# Reading a minibinder's interface with a plant HIT domain protein

The starting design is a 90-residue, three-helix minibinder lying across a HIT domain-containing protein from flowering plants (Mesangiospermae).

Target sequence: MASRYISRLARVSSHLSPNPLMASEKEAALAAAPPSDSPTIFDKIIKKEIPSAVVFEDDKVLAFRDISPQAPTHILIIPKVKDGLSGLSKAEERHCEILGRLLYTAKLVAKQEGLEDGFRIVINDGPSGCQSVYHLHIHLLGGRQMNWPPG

Starting design: GGELSIEEIRRRLRRLMERQLEMLENVENEDFAEYLMEQAERLFERYGRARKRFKSEEEERRYLMELLRRFQRFIENFQRLEEEFAREKQ

Predicted structure:
């Protein structure tokens, strides 16, 4: 039985062989310049068009669990309106209110998640910051000892 | 003694990939299936780049153990969300 995903999975599984086949074109595409204002998968999550595990929502902010968590608690916190915020480097002074709301939401969610012993927040920006979705988001990480230095 | 070898970790990762393929074929929402496939691709492409820079087999084994834990949780989250989404749309 052929699947629309079988060739894509075969390609990624090639990284698991002792002598991996070349994936150089895919690697170059992943390192390409950040996209413009194009819709992202987060737009569909906001509209409830695909499943997500929402943990906090108000009129401006949405927080939901990362599907591939790197810590026992790994939550993404995003503005519901992108307003040009493809990343932190795109923020302008007029965005200070939503940025503050995002940080405050991280505090509220950390309390809800029982992270009294501490947590880490991360904002990745651009390719060198390992940003994967170009819609501003805060990673809230907790539930274990966080390492220092980061990365 | 008792630690998984790099090859055993790779074998377990390949088994999880086979399970993901089966699960993806049963996902009705195409946007969700594409999102899940993109997440898996990101995980393994990052490993593909990282493995070019490992200084020792132990460094690679530790990375692969983390990748295995993360991918296992990804599969579990995938299954839970699909079940919840199907119920909520009924």
């Amino acid at each position: 039985m052929a699947s629309r995903y079988i060739s894509r999975l075969a390609r990624v599984s090639s990284h698991l062989s002792p002598n991996p086949l070349m994936a150089s074109e895919k690697e170059a595409a992943l390192a390409a310049a950040p996209p413009s204002d194009s819709p992202t998968i987060f737009d569909k999550i906001i509209k409830k068009e695909i499943p997500s595990a929402v943990v906090f929502e108000d009129d401006k902010v949405l927080a939901f669990r990362d599907i591939s968590p790197q810590a026992p608690t790994h939550i993404l916190i995003i503005p519901k309106v992108k307003d040009g915020l493809s990343g932190l480097s795109k923020a302008e002074e007029r965005h200070c209110e939503i940025l503050g709301r995002l940080l405050y939401t991280a505090k509220l969610v950390a309390k809800q998640e029982g992270l009294e012993d501490g947590f880490r927040i991360v904002i990745n920006d651009g390719p060198s910051g390992c940003q994967s979705v170009y819609h501003l988001h805060i990673h809230l990480l907790g539930g274990r000892q966080m390492n220092w230095p980061p990365g | 003694g008792g630690e998984l070898s790099i090859e055993e970790i790779r074998r377990r990762l390949r088994r999880l990939m086979e399970r993901q393929l089966e699960m993806l074929e049963n996902v009705e929402n195409e946007d969700f299936a594409e999102y899940l496939m993109e997440q898996a691709e990101r995980l393994f492409e990052r490993y593909g780049r990282a493995r070019k820079r490992f200084k020792s087999e132990e460094e690679e084994r530790r990375y692969l153990m983390e990748l295995l834990r993360r991918f296992q949780r990804f599969i579990e989250n995938f299954q839970r969300l699909e079940e919840e989404f199907a119920r909520e749309k009924q």

Binder helices 1 and 2 flank the target's N-terminal helix, from Tyr5 to Leu16. Helices 2 and 3 also cover a greasy patch formed by target Ile50, Pro51 and Ile67. All structures and outcomes here come from computation, not experiment. Each variant is built on and compared with the template, the best design so far.

## The periphery and the Ile50–Ile67 patch

Problem: Where does p.Glu7Ile + p.Lys89Met stand against the template in predicted binding?

Solution: Behind it. Binder positions 7 (helix 1) and 89 (helix 3) have no steady target contact before or after, although binder Arg51 loses touch with target Pro20. Exposed positions generally suit charged side chains better than greasy ones, but the contacts offer little explanation.

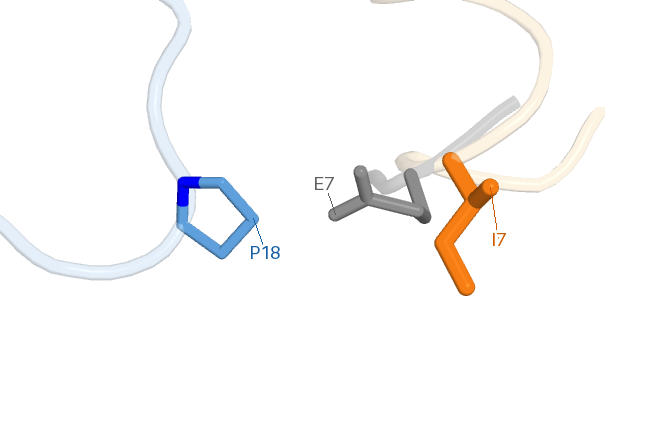
The p.Glu7Ile site near target Pro18, with the old side chain gray, the new one orange and target residues blue. Each close-up shows one of several predicted models, with close polar atoms joined by dashes; some don't hold up in repeat predictions, and the text doesn't count them.

Problem: Is p.Phe32Met + p.Glu34Asp + p.Asn77Ser + p.Leu81Met predicted to make the binder stickier?

Solution: No, far less sticky, and no reliable bound structure emerges. In the template, binder Phe32 rests on target Ile50 and Pro51, and Glu34 pairs with target Arg8. On helix 3, Asn77 hydrogen-bonds to the backbone of target Ile67, while Leu81 covers target Ser52, Ala53 and Ile67. Disturbing these together may be too much, though no single mutation can be blamed.

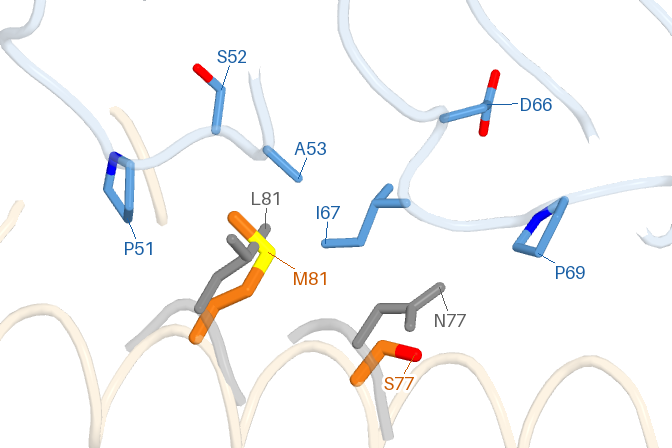
The p.Leu81Met and p.Asn77Ser sites with target Pro51, Ser52, Ala53 and Ile67.

Problem: Does p.Ala33Asn + p.Glu34Asp + p.Tyr35Phe + p.Phe85Asn leave predicted affinity intact?

Solution: Yes, it is about unchanged. Binder Asp34 keeps the salt bridge to target Arg8 and adds a hydrogen bond to Tyr5, which binder Asn33 still touches. Phe35 covers target Ile41, Ile50 and Ile67 as tyrosine does, suggesting the ring matters more than the hydroxyl. Asn85 stays against target Pro51.

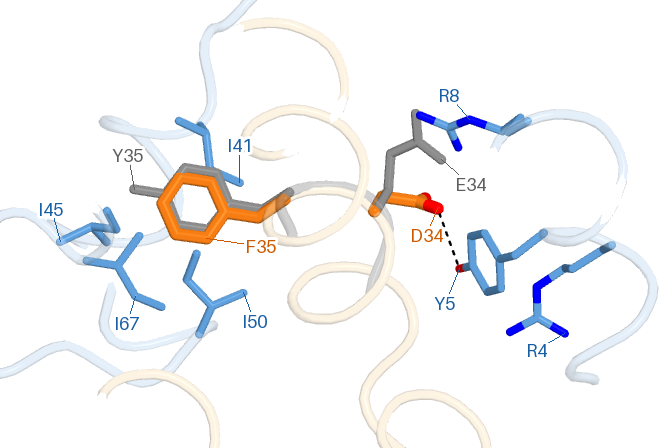
The p.Tyr35Phe and p.Glu34Asp sites with target Tyr5, Arg8, Ile41, Ile50 and Ile67.

## The target's N-terminal helix and the binder's edges

Problem: How does p.Leu13Ala + p.Met23Lys + p.Phe32Trp + p.Arg51Gln compare with the template in modelled binding?

Solution: It falls far behind, with no trustworthy placement on the target. The mutations alter binder Leu13, which lies against target Leu16; Phe32, on target Ile50 and Pro51; and Arg51, which bonds to the backbone of target His15 and Ser17. Met23 has no lasting target contact. Lost hydrophobic packing at 13 or a disruptive charge at 23 are possible causes.

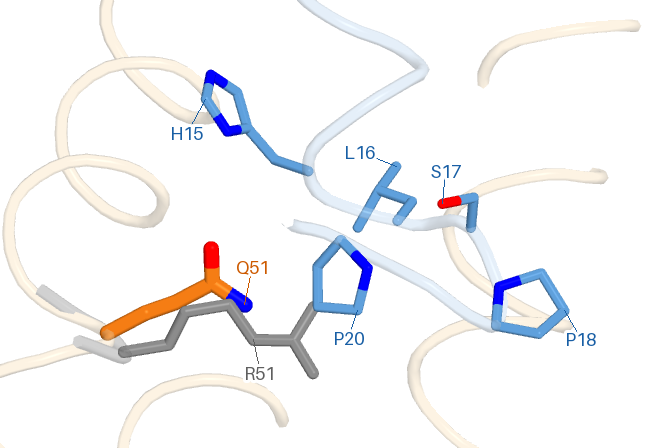
The p.Arg51Gln site with target His15, Ser17 and Pro20.

Problem: Should we expect a stickier binder from p.Leu21Ala + p.Glu45Ala + p.Tyr47Phe + p.Arg51Gln?

Solution: No, it is predicted to be about equally sticky. Binder Ala21 keeps target Tyr5 and Ile6 but loses Leu9. Ala45 gives up a hydrogen bond to target His15, Phe47 only grazes that residue, and Gln51 drops arginine's backbone bonds. New contacts from binder Gln20 to target Leu9 and Arg42 to target Ser132 may compensate.

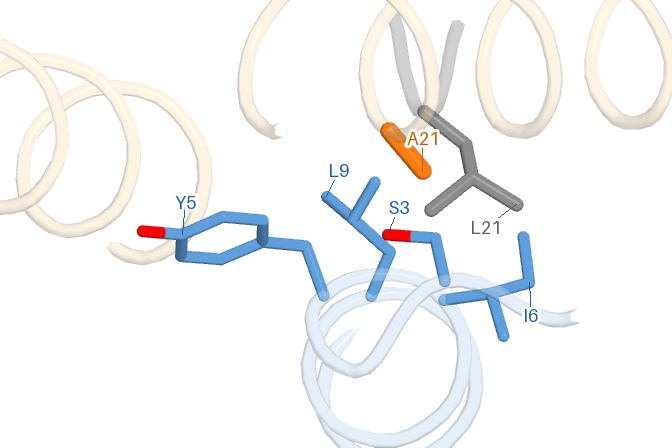
The p.Leu21Ala site with target Tyr5, Ile6 and Leu9.

Problem: Does computed affinity survive p.Arg10Leu + p.Glu25Ala + p.Phe32Trp + p.Lys89His?

Solution: Yes, it stays roughly level. Binder Leu10 still touches target Leu16 but cannot hydrogen-bond to its backbone. Ala25 brushes target Ala2, and His89 remains uninvolved. The larger Trp32 ring adds target Ile67 to Ile50 and Pro51, while binder Tyr35 loses Ile50 and Ile67, so the rings may simply be trading territory.

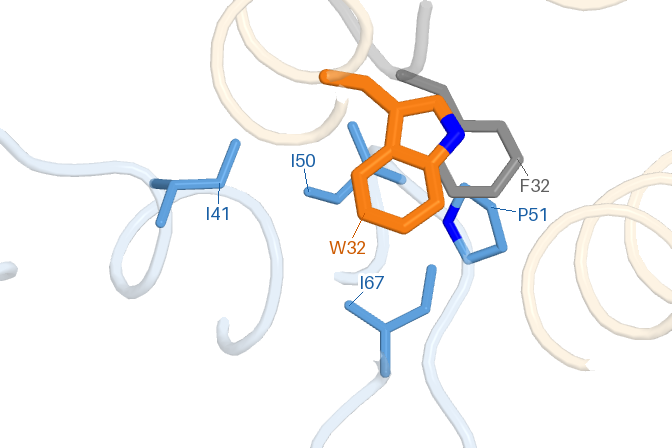
The p.Phe32Trp site with target Ile41, Ile50, Pro51 and Ile67.

Problem: Where does p.Arg51Gln alone stand in predicted binding?

Solution: Ahead, and it becomes the template. This helix 2 position loses its bonds to the backbone of target His15 and Ser17, and glutamine only skims His15 and Pro20. The contacts do not explain the gain. Perhaps a shorter, neutral side chain is easier to accommodate here, an advantage that other mutations could mask in the earlier combinations.

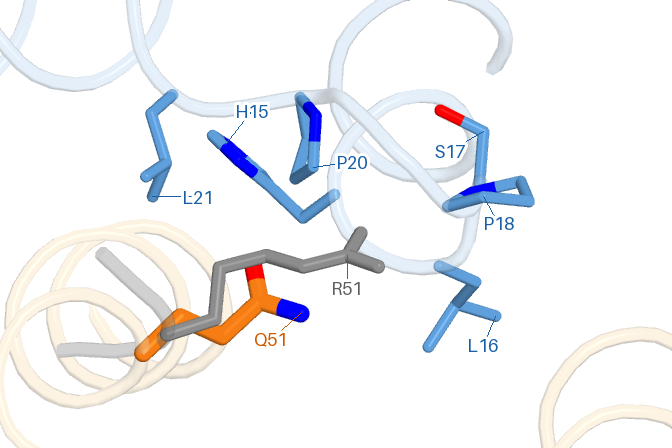
The p.Arg51Gln site with target His15, Leu16, Ser17 and Pro20.

Problem: Does p.Gly1Ser make the modelled binder stickier?

Solution: No, about equally sticky. Neither residue engages the target from the binder's N-terminal tip.

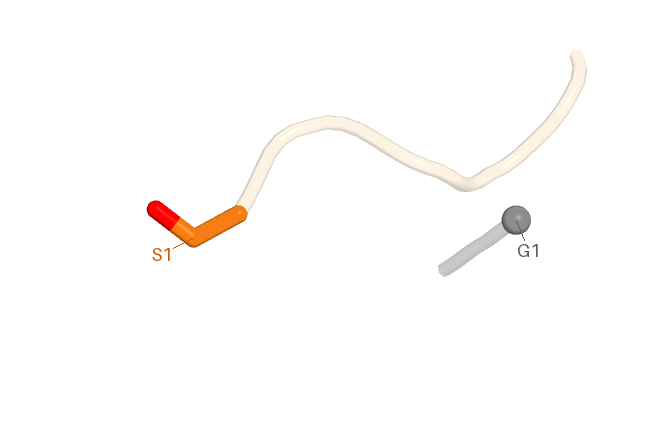
The p.Gly1Ser site, with the old binder laid onto the new pose and no target residue near enough to draw.

Problem: Does p.Arg15Glu + p.Phe44Gly + p.Glu45Gly + p.Tyr47Phe preserve predicted affinity?

Solution: No, it drops sharply. Binder position 15 stays off the interface, but Gly44 removes a ring that covers target Val12 and Leu16. Position 45 makes only faint contacts either way, and 47 shifts from target His15 to Leu16. Farther off, binder Leu21 and Leu24 release target Tyr5. Adjacent glycines plausibly loosen helix 2 as well as leaving a gap.

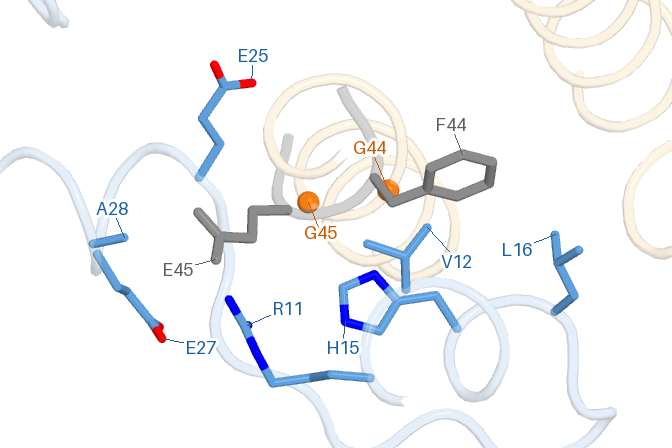
The p.Glu45Gly and p.Phe44Gly sites with target Arg11, Val12, His15 and Leu16.

## Along binder helices 2 and 3

Problem: How does p.Met37Glu + p.Arg46Asn + p.Glu66Thr + p.Arg73Gln rank against the template for predicted binding?

Solution: Behind it. Binder Glu37 keeps target Arg8 but loses methionine's contact with Tyr5, and the salt bridge from binder Glu34 to Arg8 disappears. A charge may be a poor substitute for hydrophobic packing here. Positions 46 and 66 also shed faint contacts, with target Cys130 and Ser132 and with Gln70 respectively, while Gln73 stays on target Pro69. Binder Arg70 loses its bond to the target Ser68 backbone.

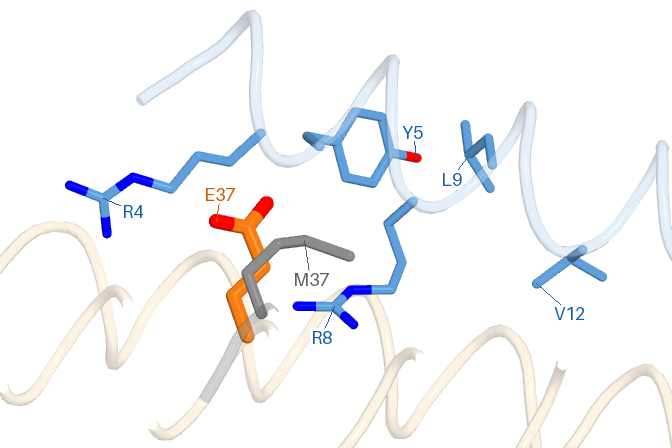
The p.Met37Glu site with target Tyr5, Arg8 and Leu9.

Problem: Is the binder expected to be stickier with p.Leu43Ile + p.Phe85Trp?

Solution: Yes, the prediction improves, and this variant becomes the template. Binder position 43 just brushes target Ser68 either way. Near the end of helix 3, Trp85 spans target Glu49, Ile50 and Pro51, whereas phenylalanine reaches only Pro51. The broader ring is the likelier contributor, though neither mutation is tested alone.

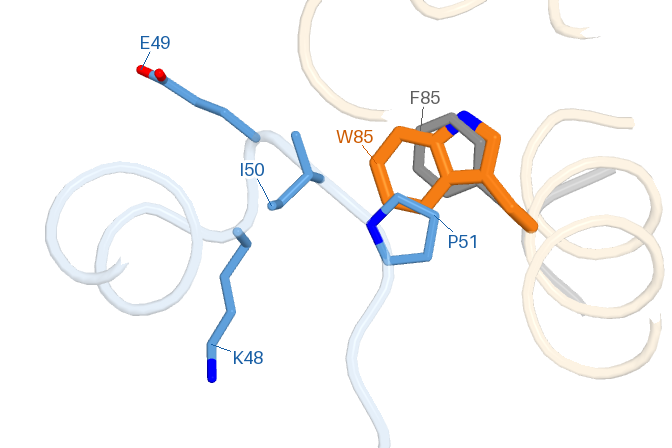
The p.Phe85Trp site with target Glu49, Ile50 and Pro51.

Problem: Does p.Tyr47Phe leave modelled affinity intact?

Solution: No, it drops. Binder Tyr47 lies against target His15, but phenylalanine holds no steady contact, and new contacts elsewhere, including binder Tyr63 to His15, do not rescue it. The hydroxyl may help seat the ring beside this polar residue. The earlier level result with Phe47 suggests that accompanying mutations can offset the cost.

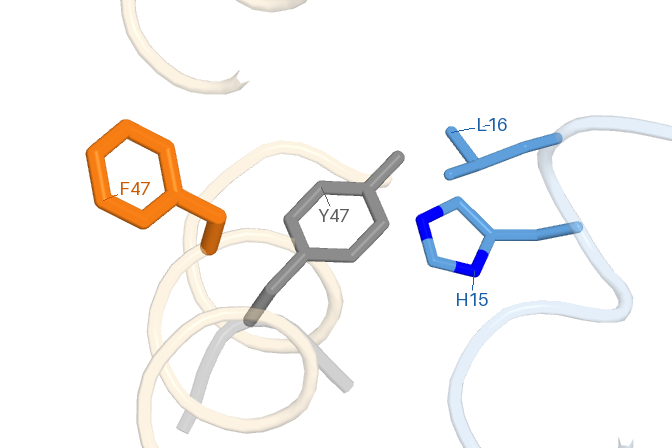
The p.Tyr47Phe site with target His15 and Leu16.

Problem: Where does p.Leu81Met stand relative to the template in computed binding?

Solution: Behind it. Binder Met81 keeps target Pro51, Ser52 and Ile67 but loses Ala53. Branched leucine may fit this surface better than flexible methionine, consistent with the earlier decline in a variant carrying Met81.

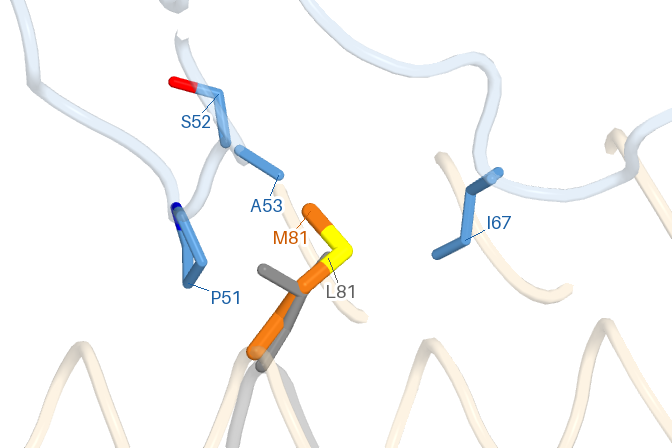
The p.Leu81Met site with target Pro51, Ser52, Ala53 and Ile67.

Problem: Is p.Leu24Lys + p.Gly48Arg predicted to add stickiness?

Solution: No, it is about equally sticky. Binder Lys24 on helix 1 still rests on target Tyr5, probably through its hydrocarbon stem. Arg48 makes fuller contact with target His15 than glycine does, without evident benefit.

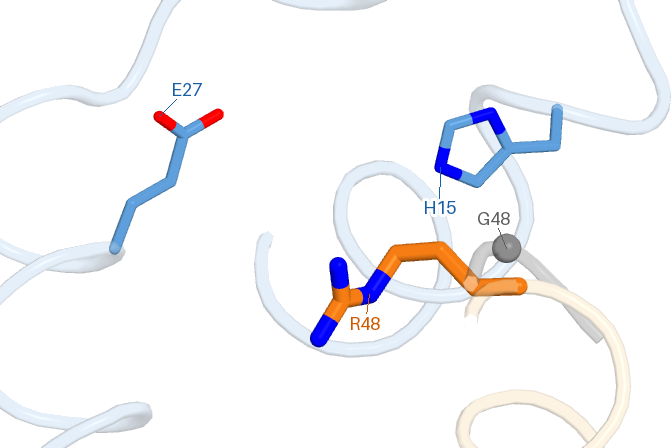
The p.Gly48Arg site with target His15 and Glu27.

Problem: Does p.Gly2Asn + p.Asn26Lys + p.Phe32Trp + p.Gln39Thr leave predicted affinity where it is?

Solution: No, it actually increases, and this variant becomes the template. Binder positions 2 and 26 stay clear of the target. Trp32 covers target Ile50, Pro51 and Ile67, as Phe32 does in the preceding template, while Thr39 eases off Ile67. Binder Gln51 gains a bond to the target His15 backbone, and Leu81 loses Ile67. Tryptophan may fill the patch better beside a smaller residue at 39, but its mixed earlier results prevent crediting it alone.

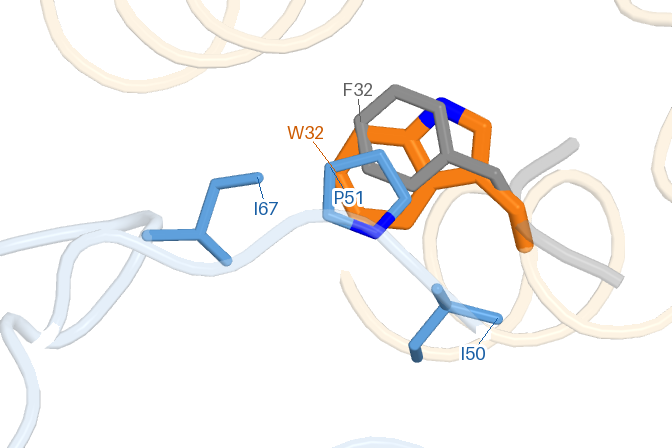
The p.Phe32Trp site with target Ile50, Pro51 and Ile67.

## What the target asks of a binder

The best design carries p.Gly2Asn + p.Asn26Lys + p.Phe32Trp + p.Gln39Thr + p.Leu43Ile + p.Arg51Gln + p.Phe85Trp. It has a confidently modelled interface and is predicted to bind far better than the start.

Final design: GNELSIEEIRRRLRRLMERQLEMLEKVENEDWAEYLMETAERIFERYGRAQKRFKSEEEERRYLMELLRRFQRFIENFQRLEEEWAREKQ

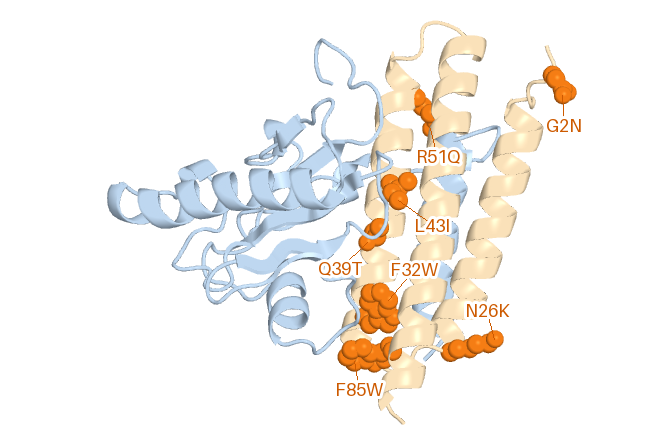
The final complex, with the target pale blue, the binder pale orange and side chains that differ from the start as orange spheres.

Along the target's N-terminal helix, the predictions favor hydrophobic cover from binder Leu13, Met17, Met37 and Phe44, with acids at binder 34 and 41 facing target Arg8. Beside target His15, they prefer binder Tyr47 to phenylalanine and Gln51 to arginine. Binder positions 21 and 24 appear more forgiving.

Over target Ile50, Pro51 and Ile67, they favor aromatic rings at binder 32, 35, 74 and 85, with tryptophan at 32 and 85 in the best design, and leucine at 81. Binder Asn77 and Arg70 supply hydrogen bonds to the backbone of target Ile67 and Ser68.

The predictions argue against Met81 and Phe47 individually. From combined mutations, they more tentatively discourage glycines at binder 44 and 45, an acid at 37, alanine at 13 with lysine at 23, and greasy replacements for charges away from the interface.